User: What is the starting design, and how does it sit on its target?

Advisor: It is a nanobody against a carrier domain-containing protein from Streptomyces.

Target: MNTESVVNGNELEIAAMLEAAISADLELPDGQRVDWHMTFVELGLDSAAVVAVSGVAGERLGLEVPPEWLFDHPTIHDLARFLARKTSPEDDRV

Starting nanobody: QVQLQESGGGLVQPGGSLRLSCAASGSISSYLLHGWYRQAPGKQREQVATIFWDGFTDYADSVKGRFTISRDNAKNTVYLQMNSLKPEDTAVYYCNAKKLSPSGGPIDSWGQGTQVTVSS

This is the structural model for those sequences.
Amino acid sequence: MNTESVVNGNELEIAAMLEAAISADLELPDGQRVDWHMTFVELGLDSAAVVAVSGVAGERLGLEVPPEWLFDHPTIHDLARFLARKTSPEDDRV
Amino acid sequence: QVQLQESGGGLVQPGGSLRLSCAASGSISSYLLHGWYRQAPGKQREQVATIFWDGFTDYADSVKGRFTISRDNAKNTVYLQMNSLKPEDTAVYYCNAKKLSPSGGPIDSWGQGTQVTVSS
């Protein structure tokens, strides 16, 4: 996946991107899934990993993603939902 | 969750220094992030500096090299050392502490803020 592709506001696509970034940081075996409902701390991310994952998300989505958001929305599921809202017009969700 | 109180703000000339303190009402050892944020009149609150539970620090680009965040768990206090101050650093500075509940939900504590004014 090259960095020129911006992941649009589909919640599942964003969750998959977050899973891939986390899997790469944790060096998980190919095919091993990441639980979308465990917190990033429970998944074993250290502070450097949190910063790195937020950076990947920001590059892919074309927006600033502060690392603190991974604590405001502390699971793949919660963060992907939040980021999908940030990449969508508010009135499209009604 | 702890109560937070900022101190150390004041009036200072450009190029000067201030040290902000954020005193917590109790132990901060369970908190995952501590941060300093600032808000100038008519602007959105913005992140200035963050220190993570493992000591990693992160800074806004506008303050890198001038500001240093630190934590003293024995004193339950987080500091912001502010050097080479500029007029654009004028703002109310807030400290924040973040942890997760046992169920994994986010918990935030915020201070009431301390004014920093950088003016000739």
């Amino acid at each position: 996946m090259n960095t020129e592709s911006v992941v649009n506001g589909n919640e599942l696509e964003i969750a998959a991107m977050l899973e891939a970034a986390i899997s790469a940081d944790l060096e998980l075996p190919d095919g091993q899934r990441v639980d979308w409902h465990m917190t990033f701390v429970e998944l074993g991310l250290d502070s450097a990993a949190v910063v790195a994952v937020s950076g990947v998300a920001g590059e892919r989505l074309g927006l600033e993603v502060p690392p603190e958001w991974l604590f405001d929305h502390p699971t793949i599921h919660d963060l992907a939902r939040f980021l999908a809202r940030k990449t969508s017009p508010e009135d499209d969700r009604v | 969750q702890v109560q937070l109180q900022e101190s150390g703000g004041g009036l200072v000339q450009p190029g000067g220094s201030l040290r902000l303190s954020c005193a917590a009402s109790g132990s901060i050892s369970s908190y995952l992030l501590h941060g300093w944020y600032r808000q100038a009149p008519g602007k959105q609150r913005e992140q200035v500096a963050t220190i993570f539970w493992d000591g990693f620090t992160d800074y806004a680009d506008s303050v890198k090299g001038r500001f240093t965040i630190s934590r003293d768990n024995a004193k339950n206090t987080v500091y912001l050392q502010m050097n080479s101050l500029k007029p654009e650093d004028t703002a109310v500075y807030y400290c924040n502490a973040k942890k997760l509940s046992p169920s994994g939900g986010p918990i935030d504590s915020w201070g009431q803020g301390t004014q920093v004014t950088v003016s000739s």

Every structure and outcome here is a computational prediction, with no assay behind it. Numbering runs sequentially along each chain, without an antibody scheme.

The nanobody's Leu32 and Leu33 in CDR1, with Phe52 and Trp53 in CDR2, surround the target's helical Phe71. CDR2 also covers target Ser47, which hydrogen-bonds to Asp54. The nanobody's Gln47 and Thr50 hydrogen-bond to target Glu68, with Asp58 nearby. In CDR3, Lys98 forms a salt bridge with target Asp72, Asp108 lies near that same acid, and Leu100 and Pro106 rest against target Pro74.

User: What happens on mutating the nanobody's lysine 98 to asparagine?

Advisor: The variant ranks far worse than the start. Lysine pairs with target Asp72, whereas the shorter, neutral asparagine cannot form a salt bridge, which may be why no reliable pose emerges.

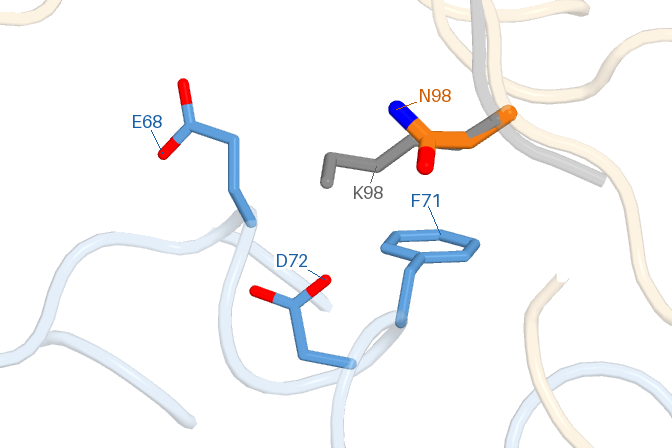
Lysine 98 to asparagine, overlaid on the earlier pose near target Glu68, Phe71 and Asp72, with the old side chain gray, the new one orange and target residues blue. In every panel, a dashed line is a polar contact in that particular model; the text counts only contacts that most of the models share.

User: What about aspartate 58 to isoleucine?

Advisor: This is predicted to boost binding greatly and becomes the running best. The CDR2 aspartate sits near target Glu68, like charge against like, while isoleucine lies against target Pro67. Trading repulsion for nonpolar contact seems to outweigh losing the hydrogen bond from nanobody Gln47 to Glu68.

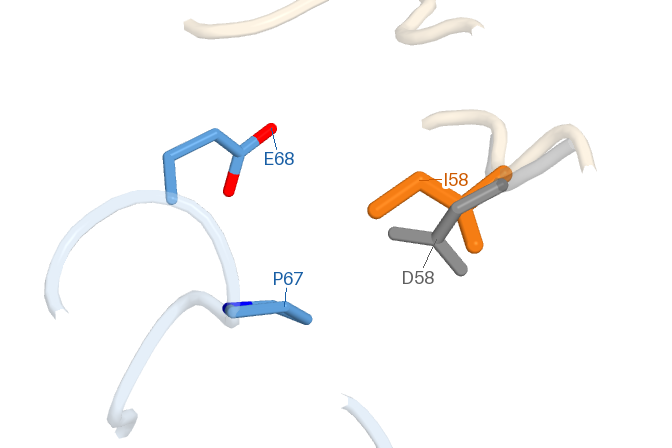
Aspartate 58 to isoleucine, with target Pro67 and Glu68.

User: And leucine 33 to tyrosine?

Advisor: It scores far below the running best. Leucine nestles against target Glu68 and Phe71, but tyrosine leaves the pose uncertain, perhaps because its ring needs more room.

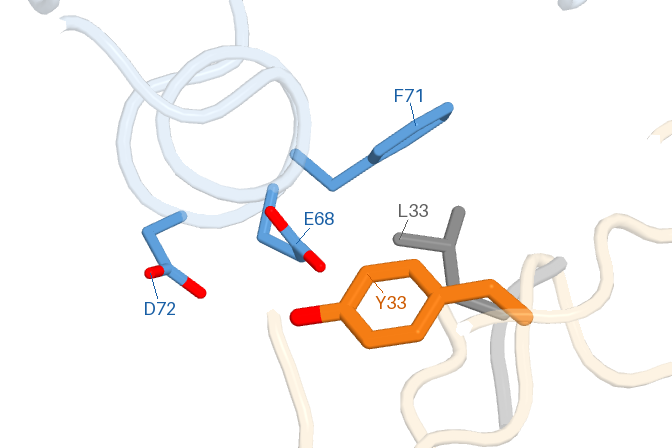
Leucine 33 to tyrosine, with target Glu68, Phe71 and Asp72.

User: How does phenylalanine 52 to tryptophan fare?

Advisor: The modelled interaction gets much weaker. Phenylalanine touches target Ser47 and Val50 in the running best, and tryptophan adds Pro67 and Phe71. The contacts do not explain the loss, though the larger ring may fit awkwardly.

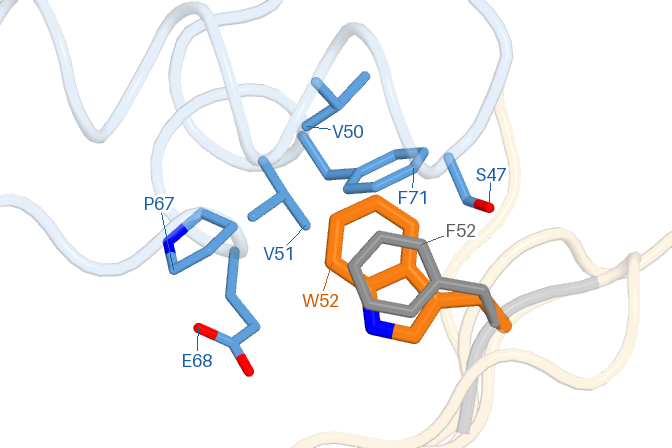
Phenylalanine 52 to tryptophan, with target Ser47, Val50, Pro67 and Phe71.

User: What does leucine 33 to phenylalanine do?

Advisor: It ranks far worse than the running best. Leucine's fit against target Glu68 and Phe71 gives way to an unreliable pose, so tyrosine's hydroxyl is unlikely to be the whole problem.

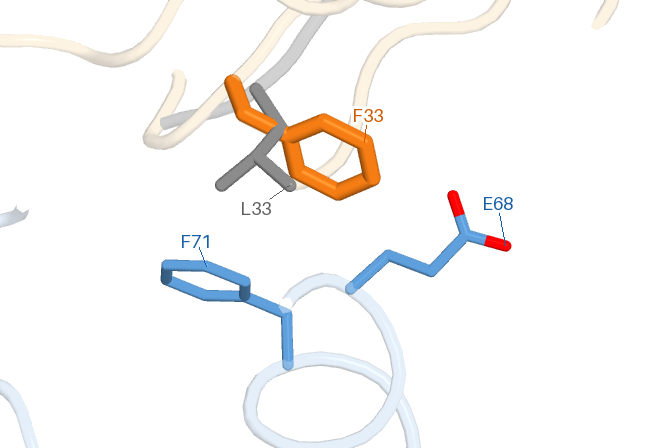
Leucine 33 to phenylalanine, with target Glu68 and Phe71.

User: And leucine 33 to aspartate?

Advisor: Predicted binding falls far below the running best, with no dependable pose. Aspartate would remove nonpolar cover from target Phe71 and put negative charge beside Glu68, both plausible costs.

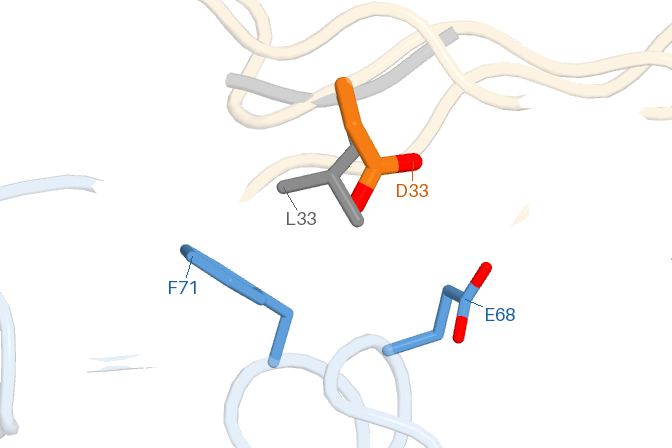
Leucine 33 to aspartate, overlaid on the earlier pose near target Glu68 and Phe71.

User: What comes of lysine 98 to serine?

Advisor: This variant scores far below the running best and cannot be placed with confidence. Like asparagine, serine lacks the reach and charge to pair with target Asp72, suggesting that the salt bridge anchors the complex.

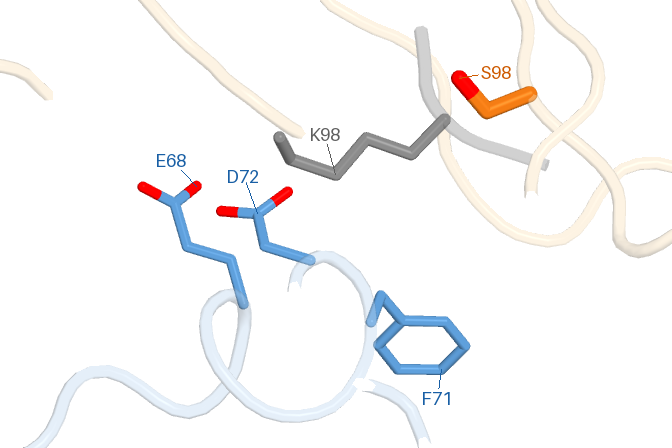
Lysine 98 to serine, with target Glu68, Phe71 and Asp72.

User: How about leucine 33 to tryptophan?

Advisor: The mutation is predicted to diminish binding sharply, and the pose is again uncertain. The space against target Glu68 and Phe71 apparently suits a compact, nonpolar side chain better than a ring or an acid.

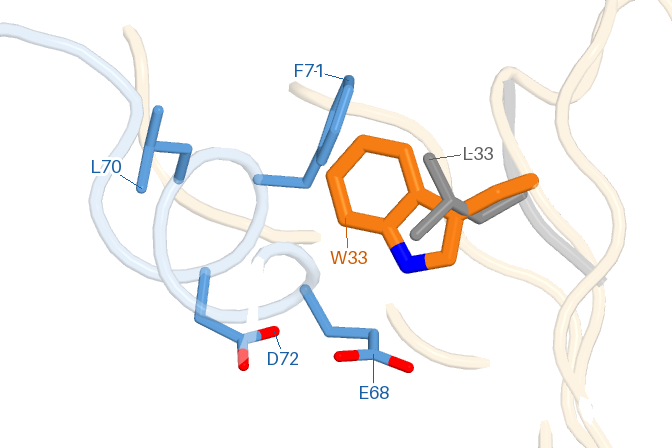
Leucine 33 to tryptophan, overlaid on the earlier pose near target Glu68, Leu70, Phe71 and Asp72.

User: What happens with leucine 32 to asparagine?

Advisor: It ranks worse than the running best. Leucine touches target Val41 and Phe71, while asparagine keeps only Phe71, although nanobody Phe52 gains contact with target Val51. A polar amide probably suits this greasy patch less well.

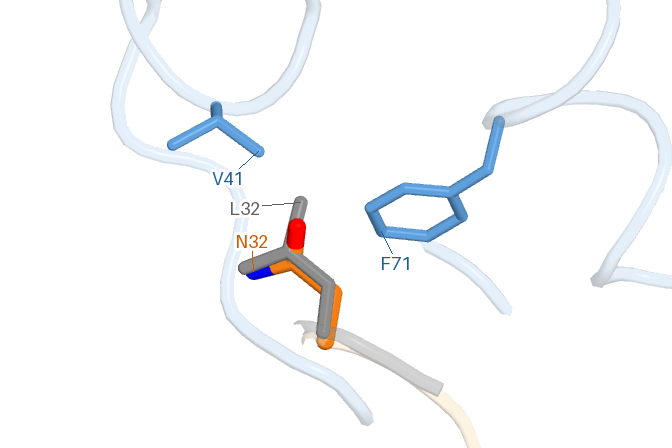
Leucine 32 to asparagine, with target Val41 and Phe71.

User: And leucine 32 to isoleucine?

Advisor: The modelled interaction gets far weaker, without a trustworthy pose. Isoleucine is just as nonpolar but branches nearer the backbone, so shape may govern the fit against target Val41 and Phe71.

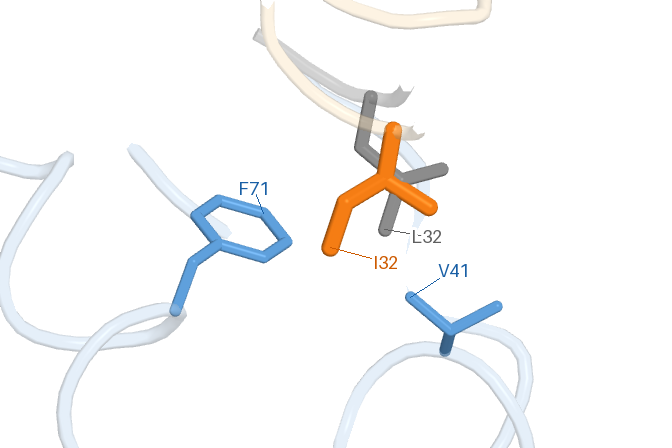
Leucine 32 to isoleucine, with target Val41 and Phe71.

User: What does leucine 100 to asparagine do?

Advisor: It scores about level with the running best and is not carried forward. Leucine touches target Thr39, Val41 and Pro74, and asparagine retains only Pro74, suggesting that the other two contacts contribute little.

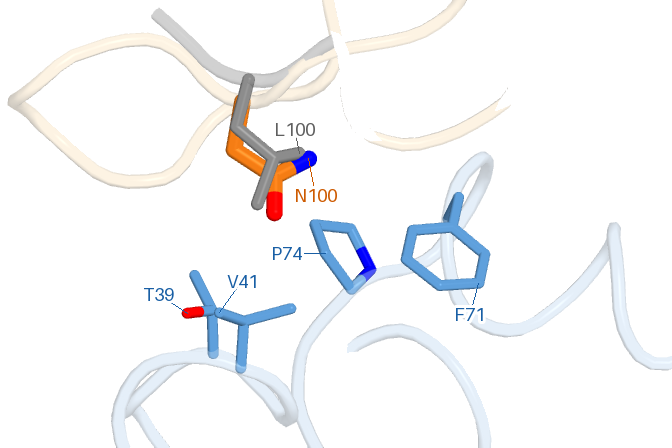
Leucine 100 to asparagine, with target Thr39, Val41 and Pro74.

User: How does aspartate 108 to threonine fare?

Advisor: It ranks better and joins Ile58 in the new running best. The CDR3 aspartate lies near target Asp72, which the neutral threonine only grazes. The gain probably comes from relieving repulsion.

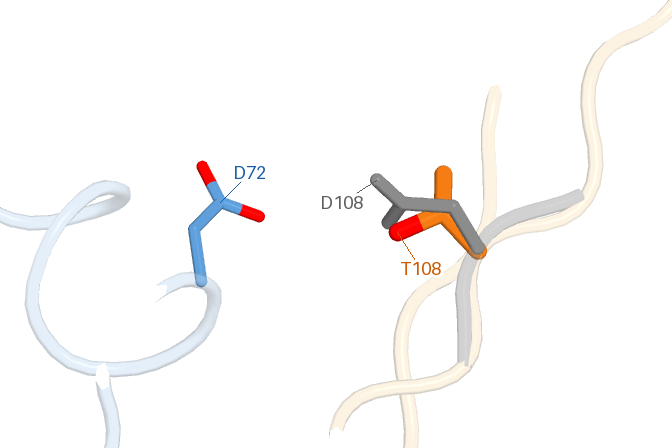
Aspartate 108 to threonine, with target Asp72.

User: What about phenylalanine 52 to methionine?

Advisor: The variant scores below the running best. Both side chains touch target Ser47, Val50 and Phe71, so the contacts alone do not explain it. Flexible methionine may fill the space less snugly than a flat ring.

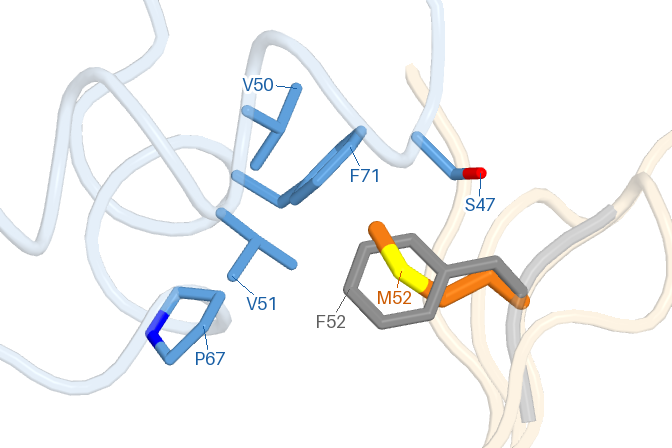
Phenylalanine 52 to methionine, with target Ser47, Val50 and Phe71.

User: And phenylalanine 56 to leucine?

Advisor: The modelled interaction gets stronger, making this the running best. In CDR2, phenylalanine touches target Ser47 and Val51, while leucine touches only Ser47, and nanobody Phe52 also loses target Val50. These losses do not account for the gain, though a smaller side chain may let the loop settle more comfortably.

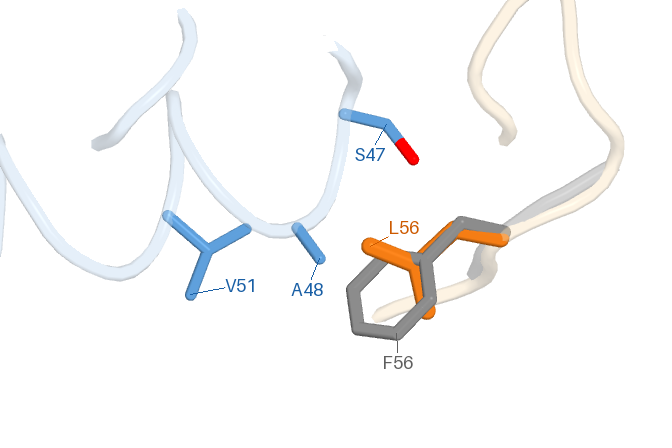
Phenylalanine 56 to leucine, with target Ser47, Ala48 and Val51.

User: What comes of phenylalanine 52 to glutamate?

Advisor: It ranks far worse than the running best, with no reliable pose. The ring sits among target Ser47, Val51, Pro67 and Phe71, a mostly nonpolar setting where burying a charge is probably costly.

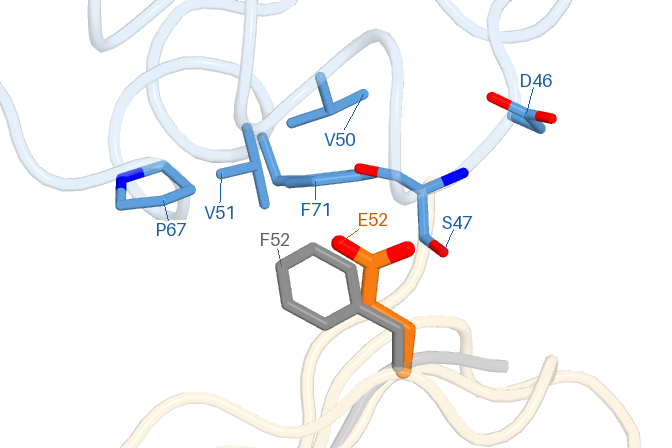
Phenylalanine 52 to glutamate, overlaid on the earlier pose near target Ser47, Val51, Pro67 and Phe71.

User: What happens with leucine 100 to phenylalanine?

Advisor: This mutation is predicted to diminish binding. Leucine touches target Thr39 and Pro74, whereas the ring touches Phe71 and Pro74. Since asparagine is tolerated, added bulk near Phe71 seems a likelier cause than losing Thr39.

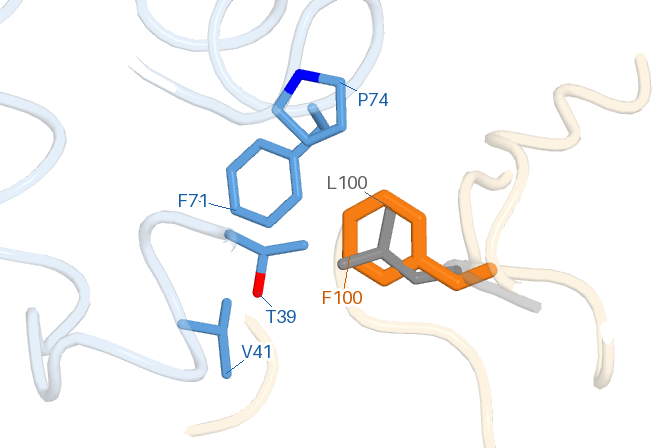
Leucine 100 to phenylalanine, with target Thr39, Phe71 and Pro74.

User: And phenylalanine 52 to aspartate?

Advisor: It scores far below the running best, and its placement is uncertain. Like glutamate, aspartate presumably cannot replace the ring's nonpolar contact with target Val51, Pro67 and Phe71.

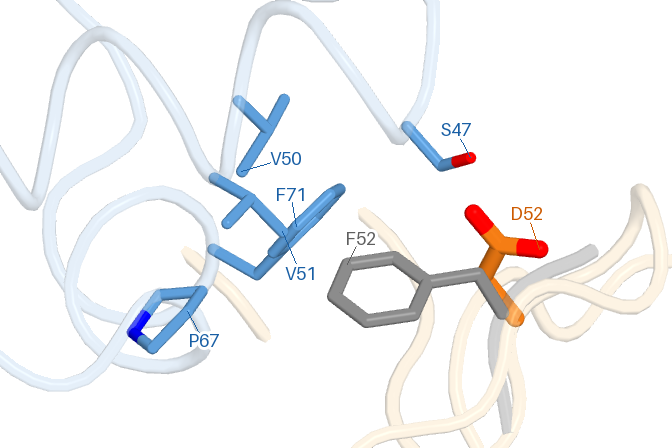
Phenylalanine 52 to aspartate, overlaid on the earlier pose near target Val51, Pro67 and Phe71.

User: How does lysine 98 to arginine fare?

Advisor: It ranks about the same as the running best, so lysine stays. Arginine preserves the salt bridge to target Asp72 and adds contact with Glu68, while nanobody Leu100 gains target Val41. A long, positive side chain appears to be what matters.

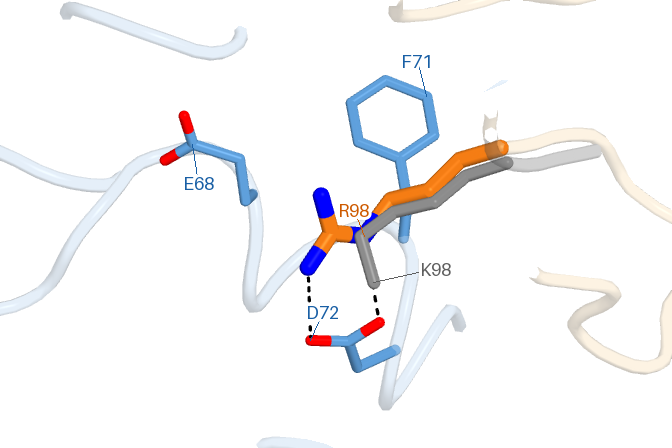
Lysine 98 to arginine, with target Glu68, Phe71 and Asp72.

User: What about leucine 32 to phenylalanine?

Advisor: The modelled interaction gets weaker. Leucine touches only target Phe71 in the running best, and the ring adds Val41. The extra contact does not explain the decline, but a preference for leucine's shape would fit all three replacements.

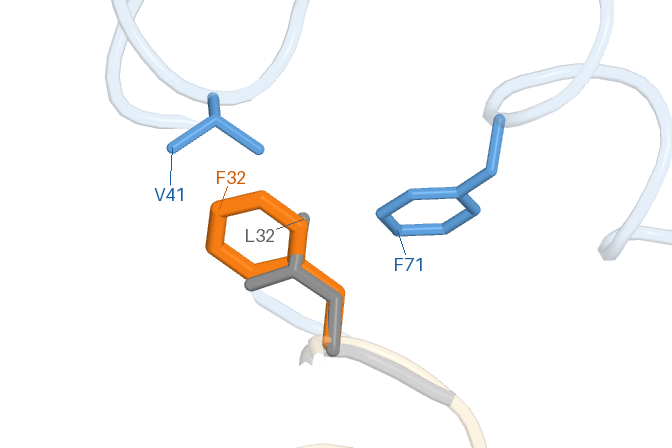
Leucine 32 to phenylalanine, with target Val41 and Phe71.

User: Which design is best overall?

Advisor: It combines aspartate 58 to isoleucine, aspartate 108 to threonine and phenylalanine 56 to leucine. It ranks far better than the start, and its interface is predicted with confidence. Framework Tyr37 now supplies the hydrogen bond to target Glu68.

Final nanobody: QVQLQESGGGLVQPGGSLRLSCAASGSISSYLLHGWYRQAPGKQREQVATIFWDGLTIYADSVKGRFTISRDNAKNTVYLQMNSLKPEDTAVYYCNAKKLSPSGGPITSWGQGTQVTVSS

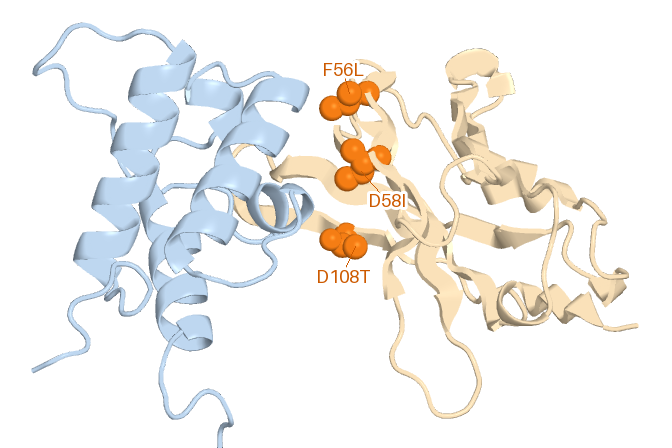
The final complex, with the target pale blue, the nanobody pale orange and side chains that differ from the start as orange spheres.

User: What does this target want from a binder?

Advisor: The predictions favor closely fitted nonpolar side chains around target Phe71: leucine at nanobody positions 32 and 33, and phenylalanine at 52. They also favor lysine or arginine at 98 to pair with target Asp72. Nanobody Trp53 and Asp54 hold target Ser47, and Pro106 rests on Asp72 and Pro74, though none of these three nanobody residues is varied.

Near the target's acidic Glu68 and Asp72, neutral residues score above aspartate, with isoleucine at nanobody position 58 and threonine at 108. Leucine is preferred to phenylalanine at 56, and 100 accepts leucine or asparagine.

The changes to avoid are acids at 33 or 52, short neutral residues at 98, asparagine or isoleucine at 32, methionine at 52, and extra aromatic bulk at 32, 33, 52 or 100. On this surface, the predictions reward fitting shape and compatible charge more than added contacts.